Mutating a nanobody against a CdiI immunity protein

The target was a CdiI immunity protein domain-containing protein from Enterobacterales.

Target sequence: MFIVYLWDKVVGESITALEDFPGNESFLIRDDRCRYPLLSELSNCDMEIFSDEQLGELREEISNLMRYELSGQDVQDYLLSVIALIDQADSDSKSILFSPF

Starting nanobody, numbered sequentially along the chain: QVQLQESGGGLVQAGGSLRLSCAASGRTSSLKRVGWFRQAPGKEREFVATVRWSSDSTVYADFVKGRFTLSRDNAKNMVYLQMNSLKPEDTAVYYCGATTYYFVLDRESLADYWGQGTQVTVSS

Modelled complex:
Amino acid sequence: MFIVYLWDKVVGESITALEDFPGNESFLIRDDRCRYPLLSELSNCDMEIFSDEQLGELREEISNLMRYELSGQDVQDYLLSVIALIDQADSDSKSILFSPF
Amino acid sequence: QVQLQESGGGLVQAGGSLRLSCAASGRTSSLKRVGWFRQAPGKEREFVATVRWSSDSTVYADFVKGRFTLSRDNAKNMVYLQMNSLKPEDTAVYYCGATTYYFVLDRESLADYWGQGTQVTVSS
């Protein structure tokens, strides 16, 4: 399970997190590097941090997951929450951290 | 689309107790998390405690230190904050806040809905 954080990379601390969503690794990890260059970096072994210009790219990848790859209301609501957190990070000049731990 | 109404504020002496209530109405099935924030004069609104709308999963701010207890009444769409061992520094307007996103809701900026607030004043 990934925990998705709003992250302050200057201080090196989490600001807040999304609620737990068990099994989210099954739809967040992508194998298609052409369509999902950022999400394809996710793994169950490492944390990944996205910042600055990557936030717009990440937002688009999440939106594409919702449009083309995935269905189910709970998953859609969760992905909307990921987008809302990305928008908060962009607004506050913060980062998004995905942690499998 | 969702309305929040606080009640139960008032004046109490230090060491006393108060119970705040938040009534949710409207499309409450869309809520994910509800809780309490407070704002003292000249300060930013700060997180106090939040609970998942569908369960008893609760998060408290560090300053609470077991003095406050957050609970739900599912049948009445109510969230309660029991405040014990009150101190003058607990004096603030207390706001009920809620989100429709999967947020922990430990920041003011993460709430979609707010009540009007209820004043809590703790005298020495």

All structures here were modelled, and whether a mutation strengthened, weakened or maintained binding was decided by computation rather than measurement.

The first round tried D106V in the nanobody's CDR3, which scored below the starting design. Asp106 had hydrogen-bonded to Thr16 on a target strand, whereas valine only grazed Ile15 and Thr16. New contacts from the binder's Val104 and Leu110 did not compensate, suggesting that this spot suits a side chain able to accept a hydrogen bond.

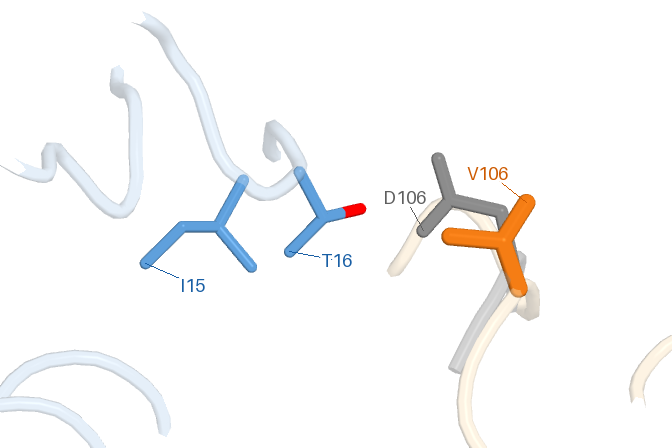
D106V beside target Ile15 and Thr16, with the old side chain in gray, the new one in orange and target residues in blue. These views use one predicted model apiece and draw its polar contacts as dashes; the text goes by what most predictions agree on, which may be fewer bonds.

R33F, in CDR1, was predicted to diminish binding sharply. Arg33 had formed a salt bridge with Glu19 in a target loop, and the variant could not be placed reliably on the target. Phenylalanine offers a carboxylate neither a positive charge nor a hydrogen bond donor, which probably explains the loss.

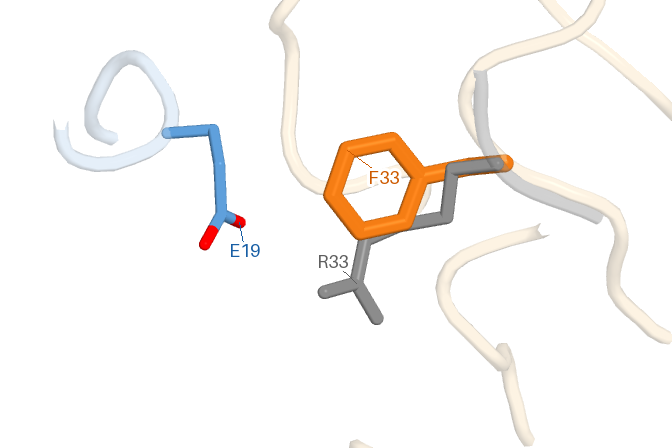
R33F near target Glu19.

The CDR3 pair S109L and L110D scored far below the starting design. Ser109 had only brushed the target's Gln88, while Leu110 had rested against its Thr16. No dependable binding arrangement emerged for the variant. Putting a charge in place of a packing leucine may have been costly, but the two mutations were not tested separately.

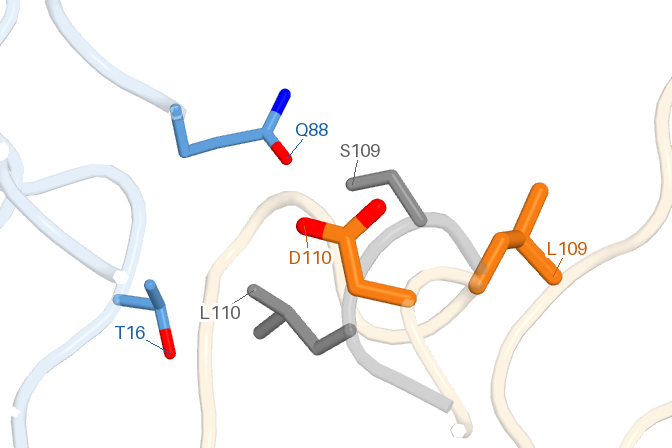
S109L and L110D laid onto the earlier design's pose, with target Thr16 and Gln88.

R107Y, also in CDR3, outperformed the starting design in silico. Arg107 had packed only against the target's Ile15, whereas tyrosine covered Leu6, Ile15 and Thr16 and hydrogen-bonded to Asp92. A broad ring seems to suit this largely nonpolar strand surface. Elsewhere, the binder's Val104 gained packing on Ala17, Leu110 shifted from Thr16 to Gln88, and Lys32 lost its salt bridge to Asp77. This variant became the running best.

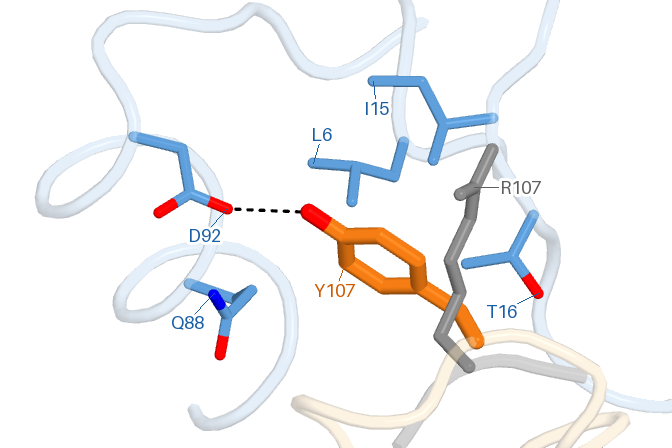
R107Y among target Leu6, Ile15, Thr16, Gln88 and Asp92.

Next came Y102R with L110Y, predicted to destabilize the complex severely. The binder's Tyr102 had lain against the target's Glu19, Phe21, Asp77, Tyr78 and Ser81, with backbone hydrogen bonds involving Glu19 and Ser81, and Leu110 had packed on Gln88. The variant's placement was too uncertain to read. Losing a ring that spanned the target's loop and helix was a plausible cause, though the bulkier residue at 110 could have contributed.

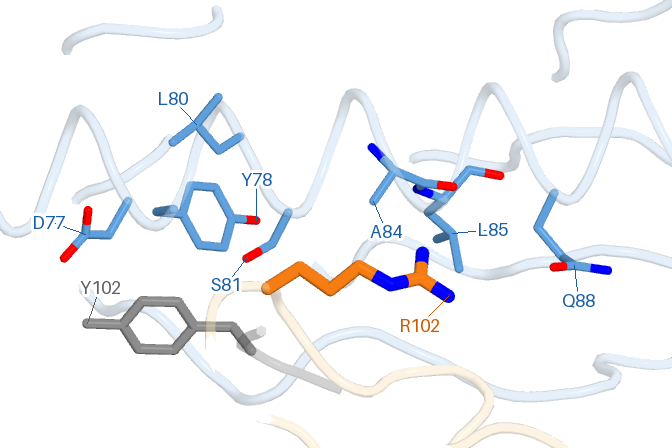
Y102R laid onto the earlier design's pose, with target Asp77, Tyr78, Leu80, Ser81, Ala84, Leu85 and Gln88.

V104I together with the reversion Y107R scored about level with the running best, which was retained. Ile104 kept valine's main-chain hydrogen bond to the target's Ala17 but packed against Glu19 instead of Ala17. Arg107 again covered only Ile15, the binder's Lys32 recovered its salt bridge, and Leu110 returned to Thr16. Since tyrosine had been favored over arginine earlier, isoleucine may have offset the reversion.

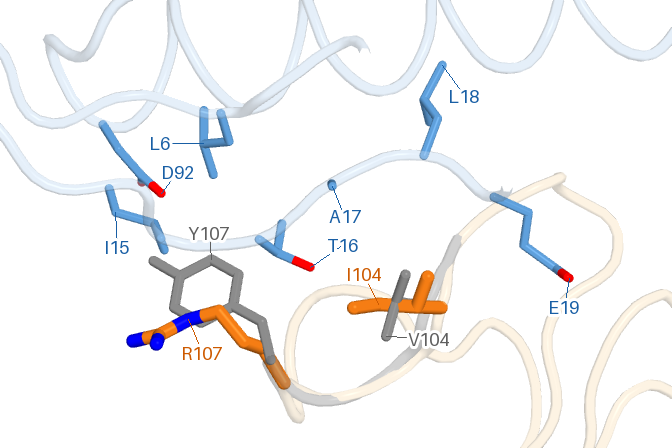
V104I and Y107R with target Leu6, Ile15, Thr16, Ala17, Leu18, Glu19 and Asp92.

Y101D was predicted to be very harmful. Tyr101, in CDR3, had lain along a target helix at Leu80, Ser81 and Ala84, and no convincing complex was obtained with aspartate. A short, charged side chain would cover little of this mostly nonpolar patch and would be costly to bury there.

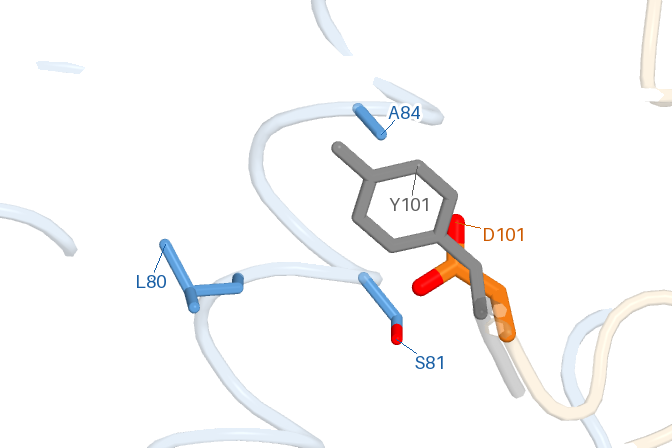
Y101D laid onto the earlier design's pose, with target Leu80, Ser81 and Ala84.

Combining Y107F and S109P gave a variant that underperformed badly in silico and had no trustworthy placement. Phenylalanine lacks the hydroxyl with which Tyr107 could hydrogen-bond to the target's Asp92, while proline would restrict the CDR3 backbone where Ser109 had skimmed Gln88. Either might have mattered, so this round did not establish that the hydroxyl was needed.

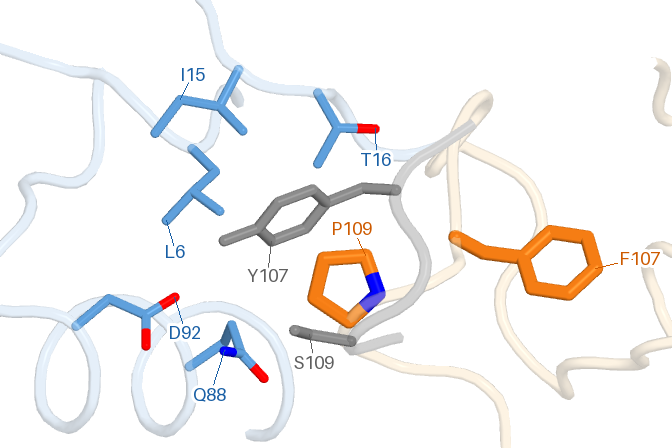
Y107F and S109P laid onto the earlier design's pose, with target Leu6, Ile15, Thr16, Gln88 and Asp92.

The following round paired S57D, in CDR2, with V104I, and it scored above the running best. Ile104 again held the main-chain bond to the target's Ala17 and reached Glu19. Ser57 had made no lasting contact, and Asp57 sat near Glu19, a like-charge pairing that does not explain a gain. Isoleucine's extra reach would fit both rounds containing it, but it was never tested alone. Both mutations were carried forward.

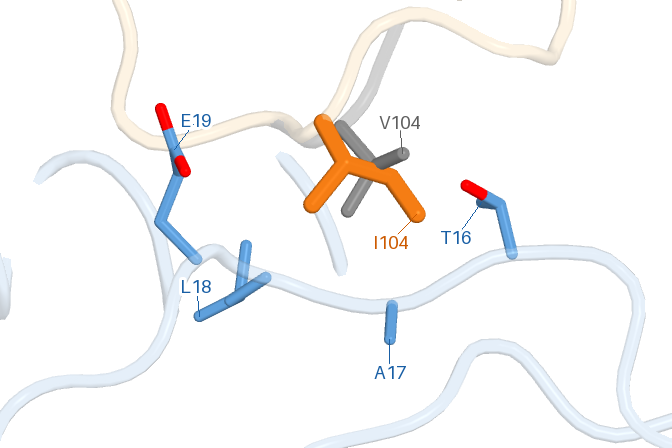
V104I beside target Thr16, Ala17, Leu18 and Glu19.

Y102E with Y107R was predicted to diminish binding greatly, and the variant could not be positioned with any certainty. It removed the ring between the target's loop and helix as well as the one over Leu6, Ile15 and Thr16. Arginine at 107 had been tolerated before, so suspicion fell mainly on Glu102, which would bring a negative charge near the target's Glu19 and Asp77.

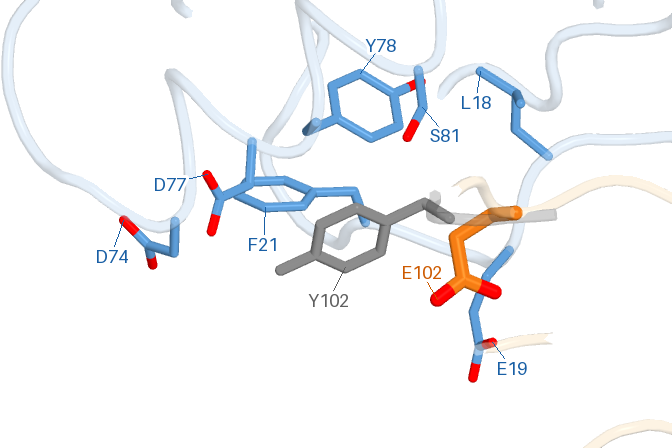
Y102E with target Leu18, Glu19, Phe21, Asp74, Asp77, Tyr78 and Ser81.

F103W, in CDR3, scored far below the running best. Tryptophan touched the same target residues as phenylalanine, namely Leu18, Ala84 and Leu85, but its neighbors suffered. The binder's Tyr102 lost packing on Phe21 and Ser81, and Ile104 lost Glu19, while new contacts from Ser109 and Leu110 did not make up the difference. The larger ring probably overfilled this hydrophobic site and displaced the loop around it.

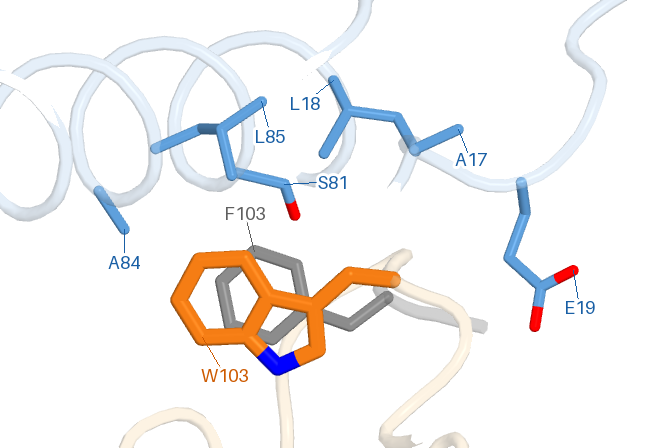
F103W among target Ala17, Leu18, Glu19, Ser81, Ala84 and Leu85.

S109D and D112S, both in CDR3, were together predicted to be helpful. Ser109 had lightly touched the target's Gln88, whereas Asp109 lay near the similarly charged Asp92. Position 112 made no persistent contact before or after, and the binder's Ile104 gained packing on Ala17. These contacts did not clearly account for the result. The pair joined the running best.

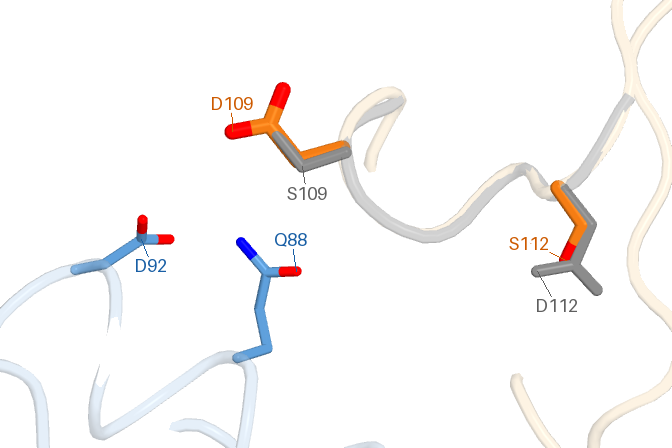
S109D and D112S with target Gln88 and Asp92.

In CDR2, R52Y was predicted to destabilize the complex substantially. Arg52 had formed a salt bridge with the target's Glu19, and tyrosine merely packed against that residue. As with phenylalanine at 33, an aromatic ring appeared to be a poor substitute for a positive charge beside this glutamate.

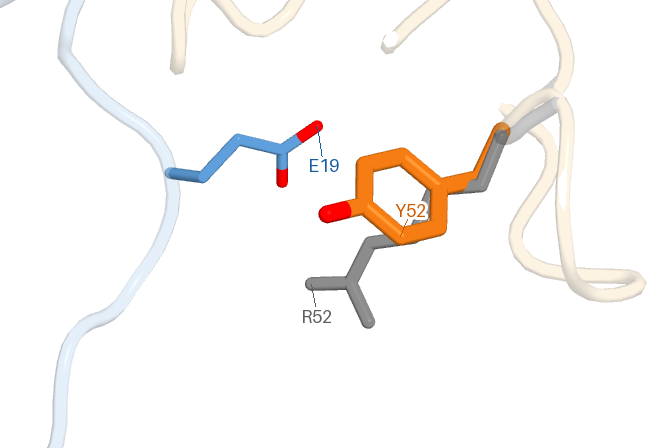
R52Y beside target Glu19.

The CDR3 mutations T100P and A111V were jointly predicted to boost binding. Neither position had a sustained target contact, before or after. The binder's Lys32 regained its salt bridge to Asp77, while Arg33 lost some packing on Glu19 but kept its salt bridge. The pair may have steadied the shape of CDR3, although the contacts could not show this. Both were kept in the running best.

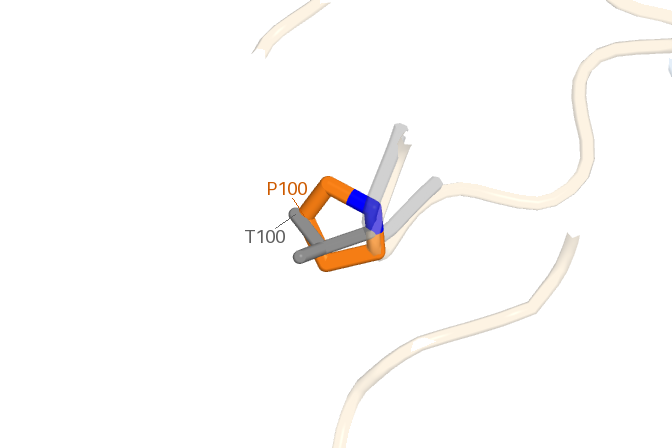
T100P, with no target residue close enough to be drawn.

R33T underperformed the running best in silico. Threonine replaced the salt bridge to the target's Glu19 with a hydrogen bond, and the binder's Arg52 gained packing on Glu19 while Tyr102 lost it. The setback was milder than that from phenylalanine in an earlier background, consistent with a neutral hydrogen bond only partly replacing a charged partner.

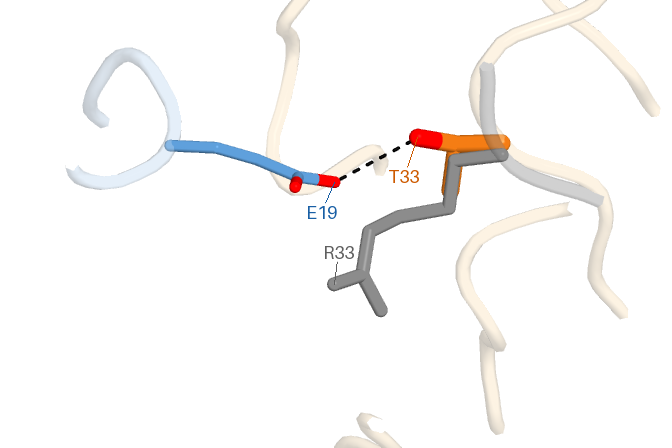
R33T beside target Glu19.

I104A with D106S was predicted to be strongly harmful. Alanine lost isoleucine's main-chain hydrogen bond to the target's Ala17 and made only glancing contact with Ala17 and Glu19. Serine did not maintain aspartate's hydrogen bond to Thr16. The binder's Leu110 picked up Leu85, but CDR3 had apparently loosened its hold on the target strand, and the share due to each mutation was unknown.

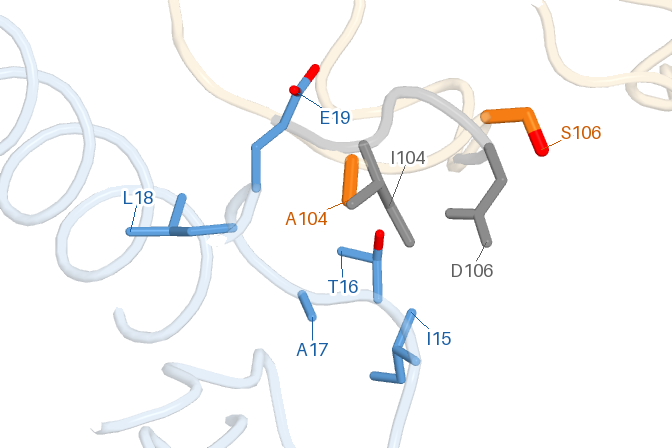
I104A and D106S along target Ile15, Thr16, Ala17, Leu18 and Glu19.

The best design overall was therefore the one obtained on adding T100P and A111V, which also carried S57D, V104I, R107Y, S109D and D112S. It scored far above the starting nanobody, and its interface was predicted with confidence.

Final sequence: QVQLQESGGGLVQAGGSLRLSCAASGRTSSLKRVGWFRQAPGKEREFVATVRWSSDDTVYADFVKGRFTLSRDNAKNMVYLQMNSLKPEDTAVYYCGATPYYFILDYEDLVSYWGQGTQVTVSS

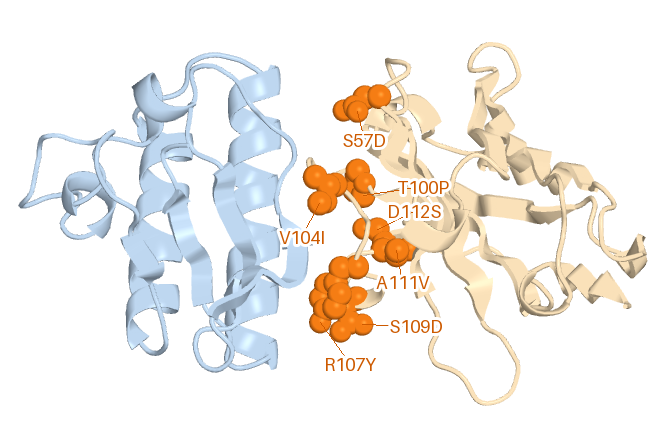
The whole final complex, with the target in pale blue, the binder in pale orange and side chains that differ from the start as orange spheres.

For this target, the predictions favored positive charge around Glu19, supplied by the binder's Arg33 and Arg52, and a row of aromatic residues in CDR3. Tyr101 covered the helix at Leu80, Ser81 and Ala84, Tyr102 spanned Glu19 and the helix around Tyr78, and Phe103 fitted against Leu18, Ala84 and Leu85. The binder's Lys32 bridged to Asp77 and Leu110 packed on Gln88, though both contacts came and went.

Along the target strand, the favored designs had valine or isoleucine at binder position 104 with its backbone bonded to Ala17, aspartate at 106 for Thr16, and tyrosine at 107 over Leu6, Ile15 and Thr16. That tyrosine's hydrogen bond to Asp92 was absent from the final model, so its packing looked the more durable feature. The predictions argued against replacing either arginine at Glu19, putting charge at 101 or probably 102, enlarging 103 to tryptophan, or trimming 104 and 106 together. Peripheral positions left more freedom, but their gains came in pairs of mutations and gave no clear rule for any single side chain.